Interviewer: An exposed strand offers backbone hydrogen bonds to almost any partner, so how does a binder's side-chain chemistry make the pairing specific? Here a 77-residue minibinder meets such a strand on a T6SS immunity protein Tdi1 C-terminal domain-containing protein from Gammaproteobacteria.

The target sequence is: MVDKSILPEFDGESAYSGALRFYDDSCSDWEYEWGKLYGSMKPTFKLFAIDAFGTAYGLLSDENVAIFWSETGELEPIDANLEEFLGMILEDPYTTINYDLYISAVEHLGKPSFHEHFAFKVELALGGSLSVDNLTIMDSTKHFHSLAKIAFQINEIKVGSSIRLITRE

The starting binder is: MPEIIEIEVPFDAPENTILVVLPAPEELEEGDEVEVPLPPVGRVRARVVRRLGGRFIYEVPLTEEELRALLEAERRR

Modelled complex:
């Protein structure tokens, strides 16, 4: 078992003032049920964390960490086990979990609960900016429904196609 | 002719911007700016937004005239 208490403000469920949320066998399966929304893109890893922006982190069968990019449905293995990955976060939380954006977003929008995310109004994969102006607080379940829909649309687009973004009203 | 797919976002869809999906040259990285073809508009300035396997999503700001030309061409495909 990796000692999560090395992380700032670890309270048993999250660290970094809620920016990184942890999941294990005692956590509600409902938080992990979002994976079913992704169909064949669903990650085959053991989920251990989701950050406040909806990025998921899990362990592969070789015990290396993989990042699941929820907006595109991509699984990115990294060459690090859990202990090494937590060390990478400690070394540079601004890059690994966008902690500087999280802090700014809390100051301007308020702190999301454990079941809420800072959702990008326009997803980064669709050209949205990594800025507070492009964030809103959204229920995590609603957020994952939106992300999965976008991920499917992105992955079905053929080379040579164009995308026009439109605002739902 | 280009196929235009509409994707809904909850808020603040940018005006006069199109995304294009093209092959991903090895030398390019996210954030890089290059010229790409976009018929019937011509060659346009694009910014690499995201790598998706062997493809990039490119962001292309357009003038109102360029966007109109693109939409007109799509109607005639």

Designer: All structures and effects on binding here are computed from a modelled interface, not measured. Each design is compared with the parent, the best so far, and its substitutions carry forward only if it is predicted to bind better.

Interviewer: Binder Ile4, in the first strand, only grazes target Ser162 and Arg164. Would the I4V design outcompete the parent?

Designer: Plausibly not; they are predicted to be evenly matched. Valine grazes the same pair, so the missing methyl group probably contributes little.

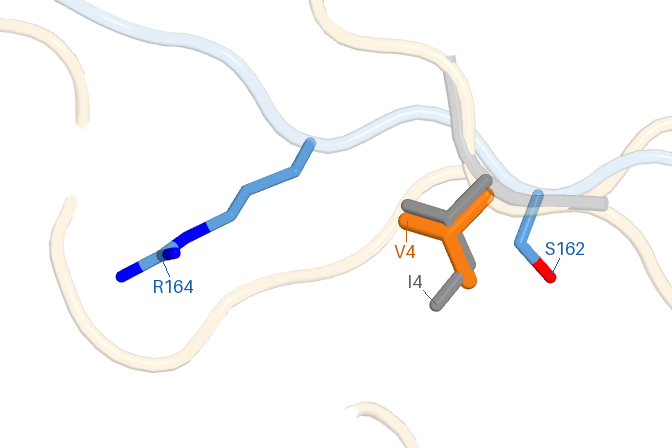
I4V beside target Ser162 and Arg164, with the old side chain gray, the new one orange and target residues blue. Dashes in these pictures mark polar contacts in a single prediction; the discussion ignores those that don't recur across predictions.

Interviewer: Binder Leu19, in the second strand, rests against target Leu126, Ile163 and Leu165. Binder Arg50 touches target Ala125 and forms a salt bridge with Glu71. Does L19V/R50Y do anything to binding?

Designer: Yes, it greatly weakens predicted binding. Val19 falls short of target Leu126, while Tyr50 trades the salt bridge for hydrogen bonds to target Thr72 and Glu74. Poorer hydrophobic packing is a likely cause, though either substitution could be responsible.

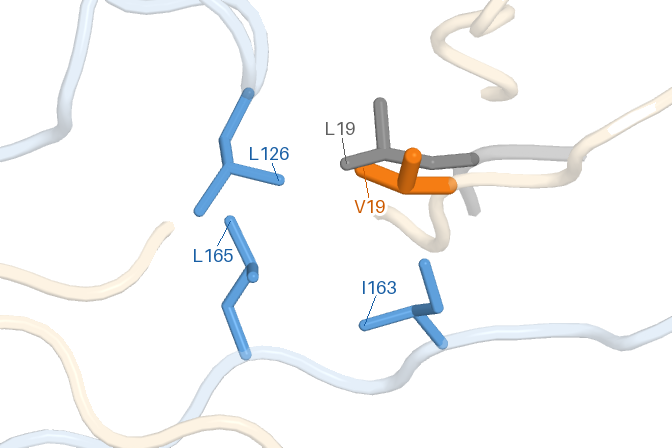
L19V with target Leu126, Ile163 and Leu165.

Interviewer: Binder Leu52, in the fourth strand, contacts target Thr72, Glu74 and Ile154. Is the binder worse after L52T?

Designer: No, it is expected to bind about the same. Threonine gives up that packing, but it and the backbone of binder Gly53 hydrogen-bond to target Glu74, which may compensate.

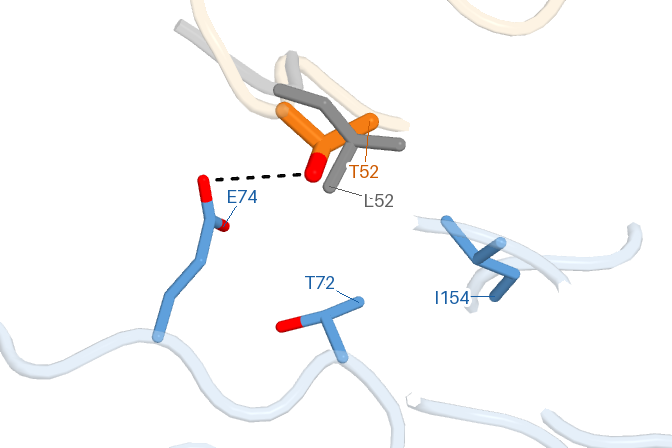
L52T with target Thr72, Glu74 and Ile154.

Interviewer: Binder Val9 pairs its backbone with target Ile166 and Arg168, and Leu71, in the binder's helix, leans on target Arg164. What happens with V9H/L71Q?

Designer: Predicted binding gets much weaker. His9 reaches target Lys121 and Val122 but loses the backbone bond to Arg168, and Gln71 hardly meets target Arg164. Binder Asp12 also loses its salt bridge to target Lys121. Histidine may fray the strand pairing, but its effect is not isolated.

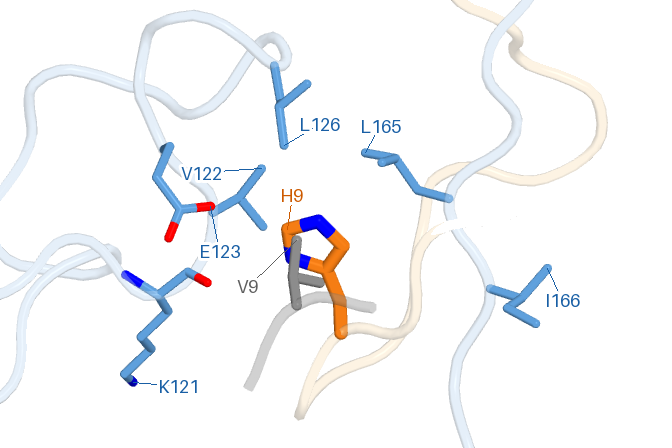
V9H with target Lys121, Val122, Glu123, Leu126, Leu165 and Ile166.

Interviewer: L19I/I57V changes the leucine against target Leu126, Ile163 and Leu165, plus binder Ile57, which brushes target Ala125 and Ile154. What is the consequence?

Designer: Modelled binding becomes weaker. Of those three target partners, Ile19 keeps only Ile163, and Val57 brushes only target Ala125. Branching next to the backbone may fit position 19 poorly, although Val57 could share the blame.

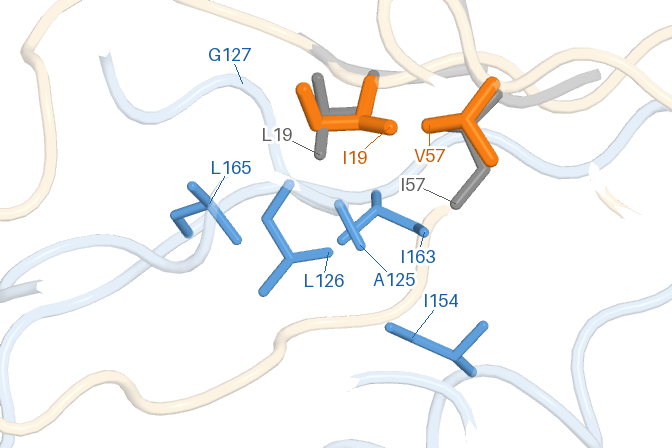
L19I/I57V with target Ala125, Leu126, Gly127, Ile154, Ile163 and Leu165.

Interviewer: Binder Pro10, in the loop after the first strand, makes glancing contact with target Lys121, Thr167 and Arg168. With P10Y, would the binder hold on more firmly?

Designer: Yes, more firmly by prediction, and this becomes the parent. Tyr10 lies against target Met138, Lys142, Ser146 and Arg168. Its ring probably helps by covering methionine and the hydrocarbon stems of basic residues. The gain comes despite losing the salt bridge from binder Arg50 to target Glu71.

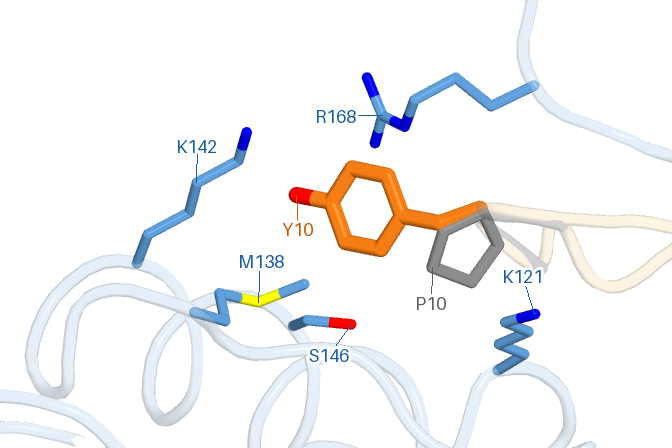
P10Y with target Lys121, Met138, Lys142, Ser146 and Arg168.

Interviewer: Binder Glu6 touches target Ile166, and binder Leu19 still has its three hydrophobic partners. Would E6T/L19F outcompete the new parent?

Designer: No, it is predicted to lose by a wide margin. Both new residues keep the old contacts, and Phe19 adds target Gly127, so the contacts don't explain it. The ring may crowd the site, or the lost negative charge may matter.

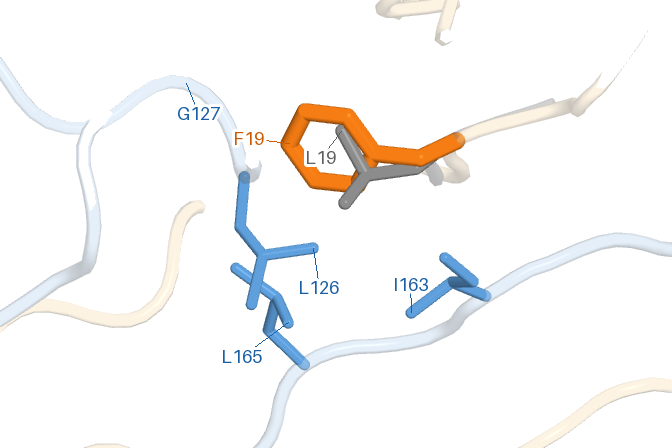
L19F with target Leu126, Gly127, Ile163 and Leu165.

Interviewer: Binder Glu3 pairs its backbone with target Ser162, as binder Leu19 does with target Ile163. Does E3D/L19V affect binding at all?

Designer: Yes, it sharply weakens computed binding. No reliable bound arrangement emerges, so I can't describe new contacts. Both designs containing Val19 fare badly, which casts suspicion on it without clearing Asp3.

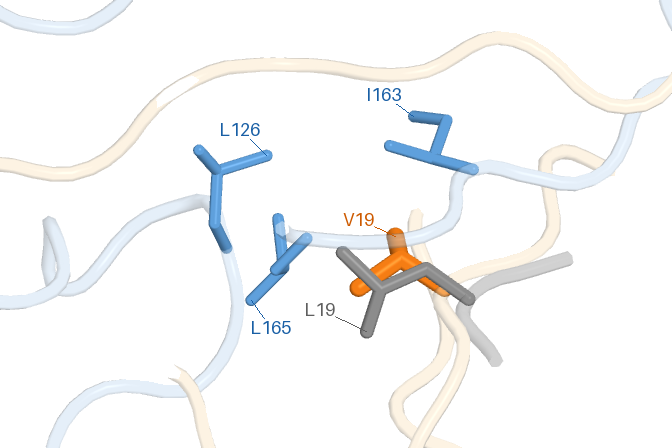
L19V with target Leu126, Ile163 and Leu165.

Interviewer: Ala13, in the binder's loop, nestles against target Leu165, Ile166 and Thr167, with a backbone hydrogen bond to the last. Binder Val20 skims target Ser161 and Ser162. Is A13P/V20K a worse binder than the parent?

Designer: Yes, it is expected to bind worse. Pro13 retains only target Leu165, which binder Pro14 now leaves. Lys20 gains hydrogen bonds to target Gly160 and Ser162. Proline has no amide hydrogen and restricts the backbone, so a distorted loop may outweigh those gains.

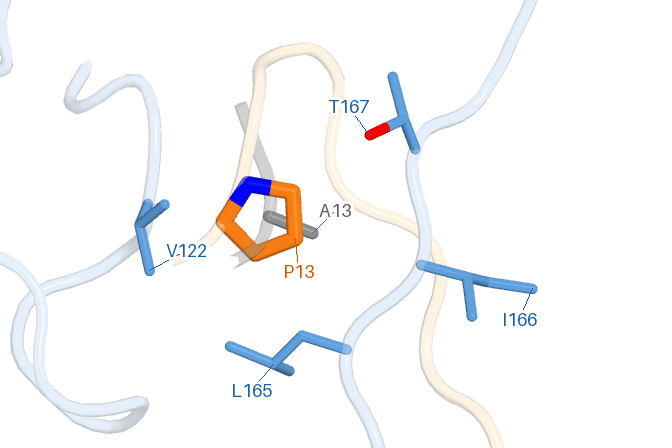
A13P with target Val122, Leu165, Ile166 and Thr167.

Interviewer: Binder Ile5 makes backbone hydrogen bonds with target Ser162 and Arg164. What happens if we go with I5V?

Designer: Nothing really; predicted binding is roughly unchanged. Valine also suits strands, and in this parent it preserves both bonds.

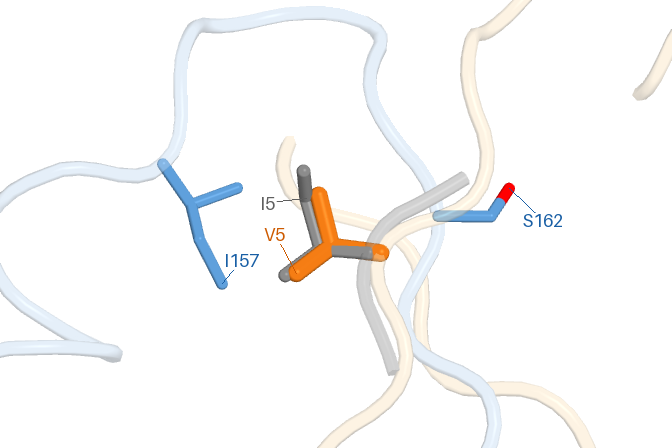
I5V with target Ile157 and Ser162.

Interviewer: A13P/V21D replaces the alanine bonded to target Thr167, along with binder Val21, which touches target Ile157 and pairs with Gly160 and Ser161. What follows for binding?

Designer: It becomes far weaker in the prediction. Pro13 again keeps only target Leu165. Asp21 retains valine's contacts but puts a charge against hydrophobic target Ile157, probably adding a desolvation cost to the loop's disturbance.

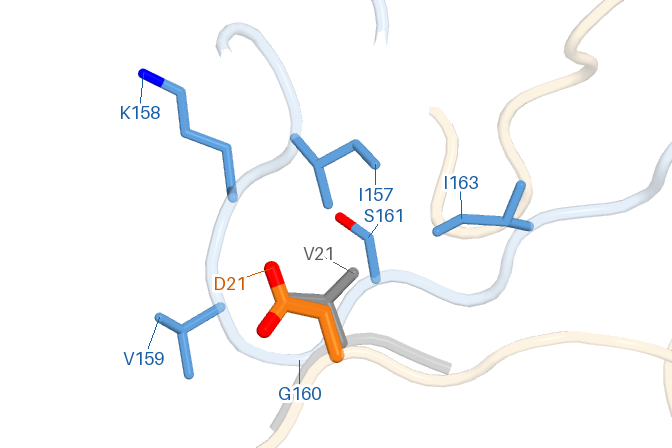
V21D with target Ile157, Lys158, Val159, Gly160, Ser161 and Ile163.

Interviewer: Take binder Ala13 alone, beside target Leu165, Ile166 and Thr167. Would A13W give a firmer hold?

Designer: No, the modelled hold is much less firm. Trp13 contacts target Val122 and Leu165 but loses Ile166 and Thr167, and binder Pro14 comes off target Leu165. The bulky ring likely keeps the loop from sitting close.

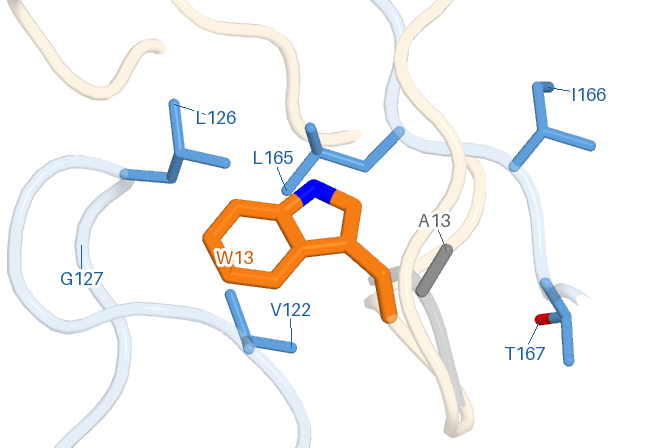
A13W with target Val122, Leu126, Gly127, Leu165, Ile166 and Thr167.

Interviewer: Phe11, in the binder's loop, rests on target Lys121 and Thr136, and binder Leu19 on target Leu126, Ile163 and Leu165. Would F11Y/L19M outcompete the parent?

Designer: No, it is predicted to lose. Tyr11 keeps the same partners, while Met19 loses target Leu165. Flexible methionine may fill this patch less well, though the added hydroxyl could also contribute.

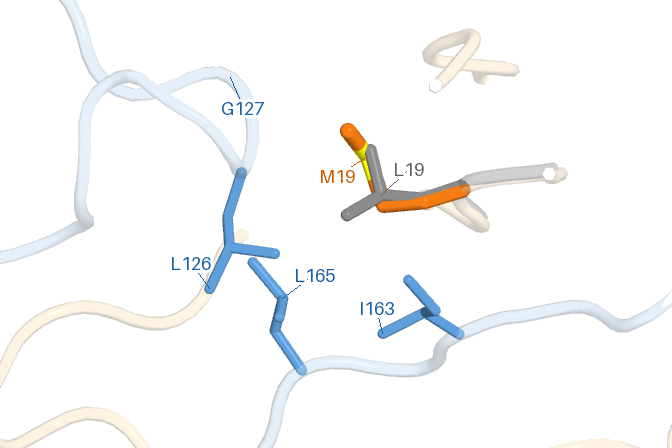
L19M with target Leu126, Gly127, Ile163 and Leu165.

Interviewer: Binder Glu6 lies in the first strand against target Ile166. Does E6K do anything?

Designer: Yes, it greatly weakens predicted binding, leaving no trustworthy placement for the binder. Target Arg164 is nearby, so repulsion after the charge reversal is plausible, but that is an inference.

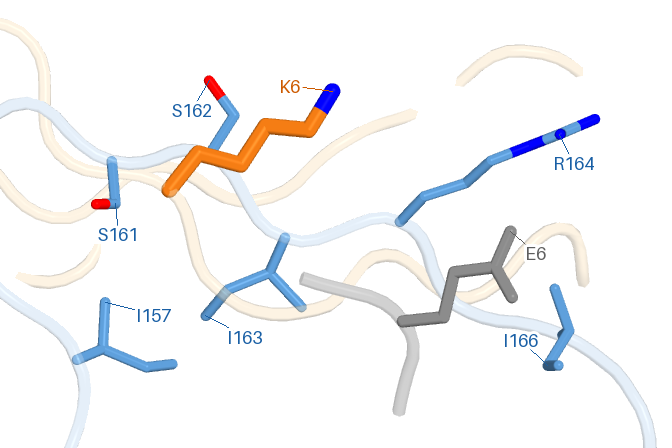
E6K laid onto the parent's pose, with target Ile157, Ser161, Ser162, Ile163, Arg164 and Ile166.

Interviewer: Binder Leu22, in the second strand, scarcely reaches target Val159 and Gly160. Is the binder worse after L22N?

Designer: Yes, it is computed to bind worse. Asn22 is just as peripheral, so the contacts offer no explanation. Asparagine may support the binder's own strand less well.

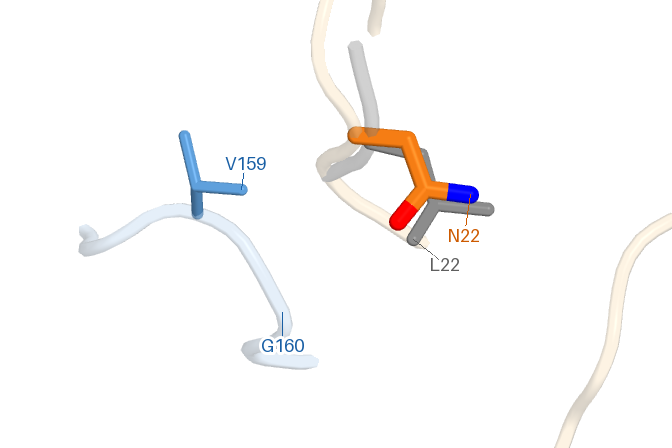
L22N with target Val159 and Gly160.

Interviewer: In this parent, binder Val9 touches target Val122 and pairs with Ile166 and Arg168, while binder Phe11 covers target Lys121 and Thr136. What happens with V9I/F11A?

Designer: Predicted binding improves, so both join P10Y in the parent. Ile9 keeps valine's contacts and adds target Leu165. Ala11 gives up the ring's packing and makes a backbone hydrogen bond to target Thr167. Fuller packing and a resettled loop could each help, and neither can take sole credit.

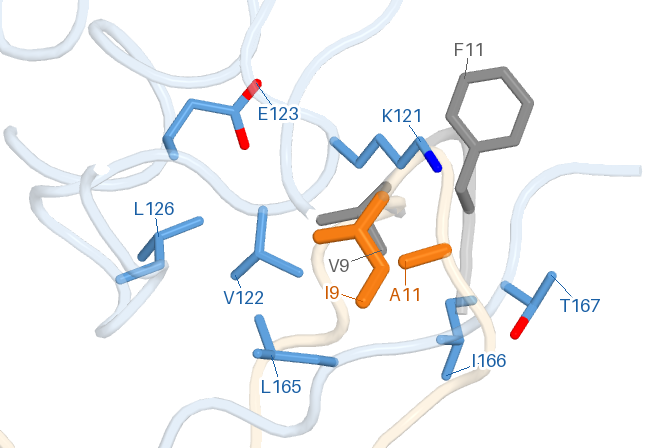
V9I/F11A with target Lys121, Val122, Glu123, Leu126, Leu165, Ile166 and Thr167.

Interviewer: Binder Ile4 still grazes target Ser162 and Arg164. Binder Ile5 pairs with both and now also touches target Ile157. What consequence does I4V/I5V have?

Designer: Essentially none; computed binding is about the same, and the parent stays. Both valines reproduce the contacts of the isoleucines.

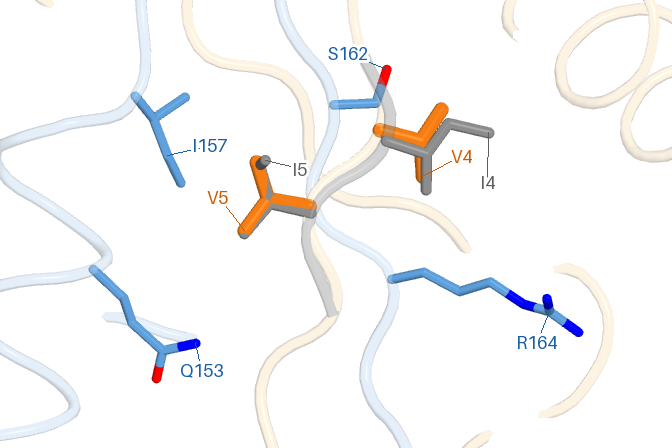
I4V/I5V with target Gln153, Ile157, Ser162 and Arg164.

Interviewer: With only I5V, shortening the side chain against target Ile157, would this parent hold on more firmly?

Designer: No, far less firmly by prediction, and its position on the target becomes uncertain. The same substitution is neutral in the earlier parent and alongside I4V, so a lost methyl group is no sufficient explanation. It may reflect sequence context or uncertainty in the prediction.

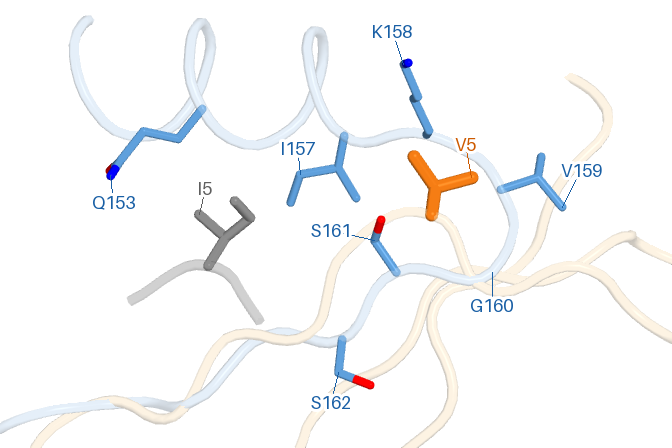
I5V laid onto the parent's pose, with target Gln153 and Ile157 through Ser162.

Interviewer: Which design is best overall?

Designer: The one carrying V9I/P10Y/F11A, which has a confidently modelled interface and is predicted to bind far better than the start.

Its sequence is: MPEIIEIEIYADAPENTILVVLPAPEELEEGDEVEVPLPPVGRVRARVVRRLGGRFIYEVPLTEEELRALLEAERRR

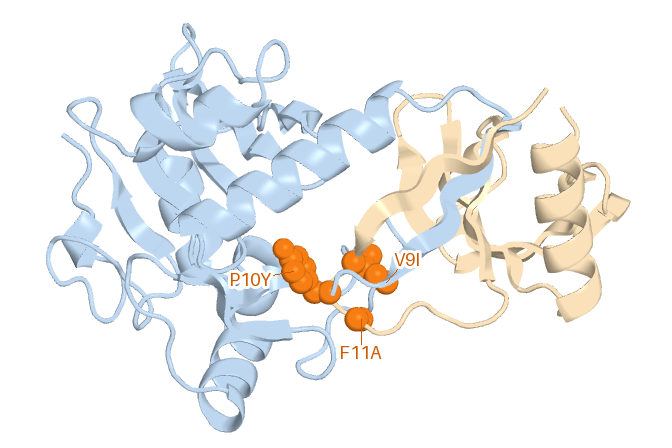
The final complex, with the target pale blue, the binder pale orange and the V9I/P10Y/F11A side chains as orange spheres.

Interviewer: What does this target want from a binder?

Designer: The predictions favor two binder strands pairing with the target's stretch from Gly160 to Arg168, through binder positions 3, 5, 7 and 9 on one strand and 19 and 21 on the other. Aliphatic side chains accompany that pairing: binder Ile7, Ile9 and Leu19 cover the patch of target Val122, Leu126, Ile163 and Leu165, while binder Ile5 and Val21 meet target Ile157.

In the binder's loop, they favor tyrosine at 10, reaching target Met138 and Lys142, and small alanine at 13. Alanine at 11 is favored together with isoleucine at 9. Glutamate looks worth keeping at 6, whereas position 4 tolerates valine and 52 tolerates threonine.

They argue against lysine at binder position 6, tryptophan at 13 and asparagine at 22, and valine at 5 is unreliable. They also disfavor replacing binder Leu19, or introducing histidine at 9, proline at 13 or aspartate at 21, though that evidence comes only from paired substitutions.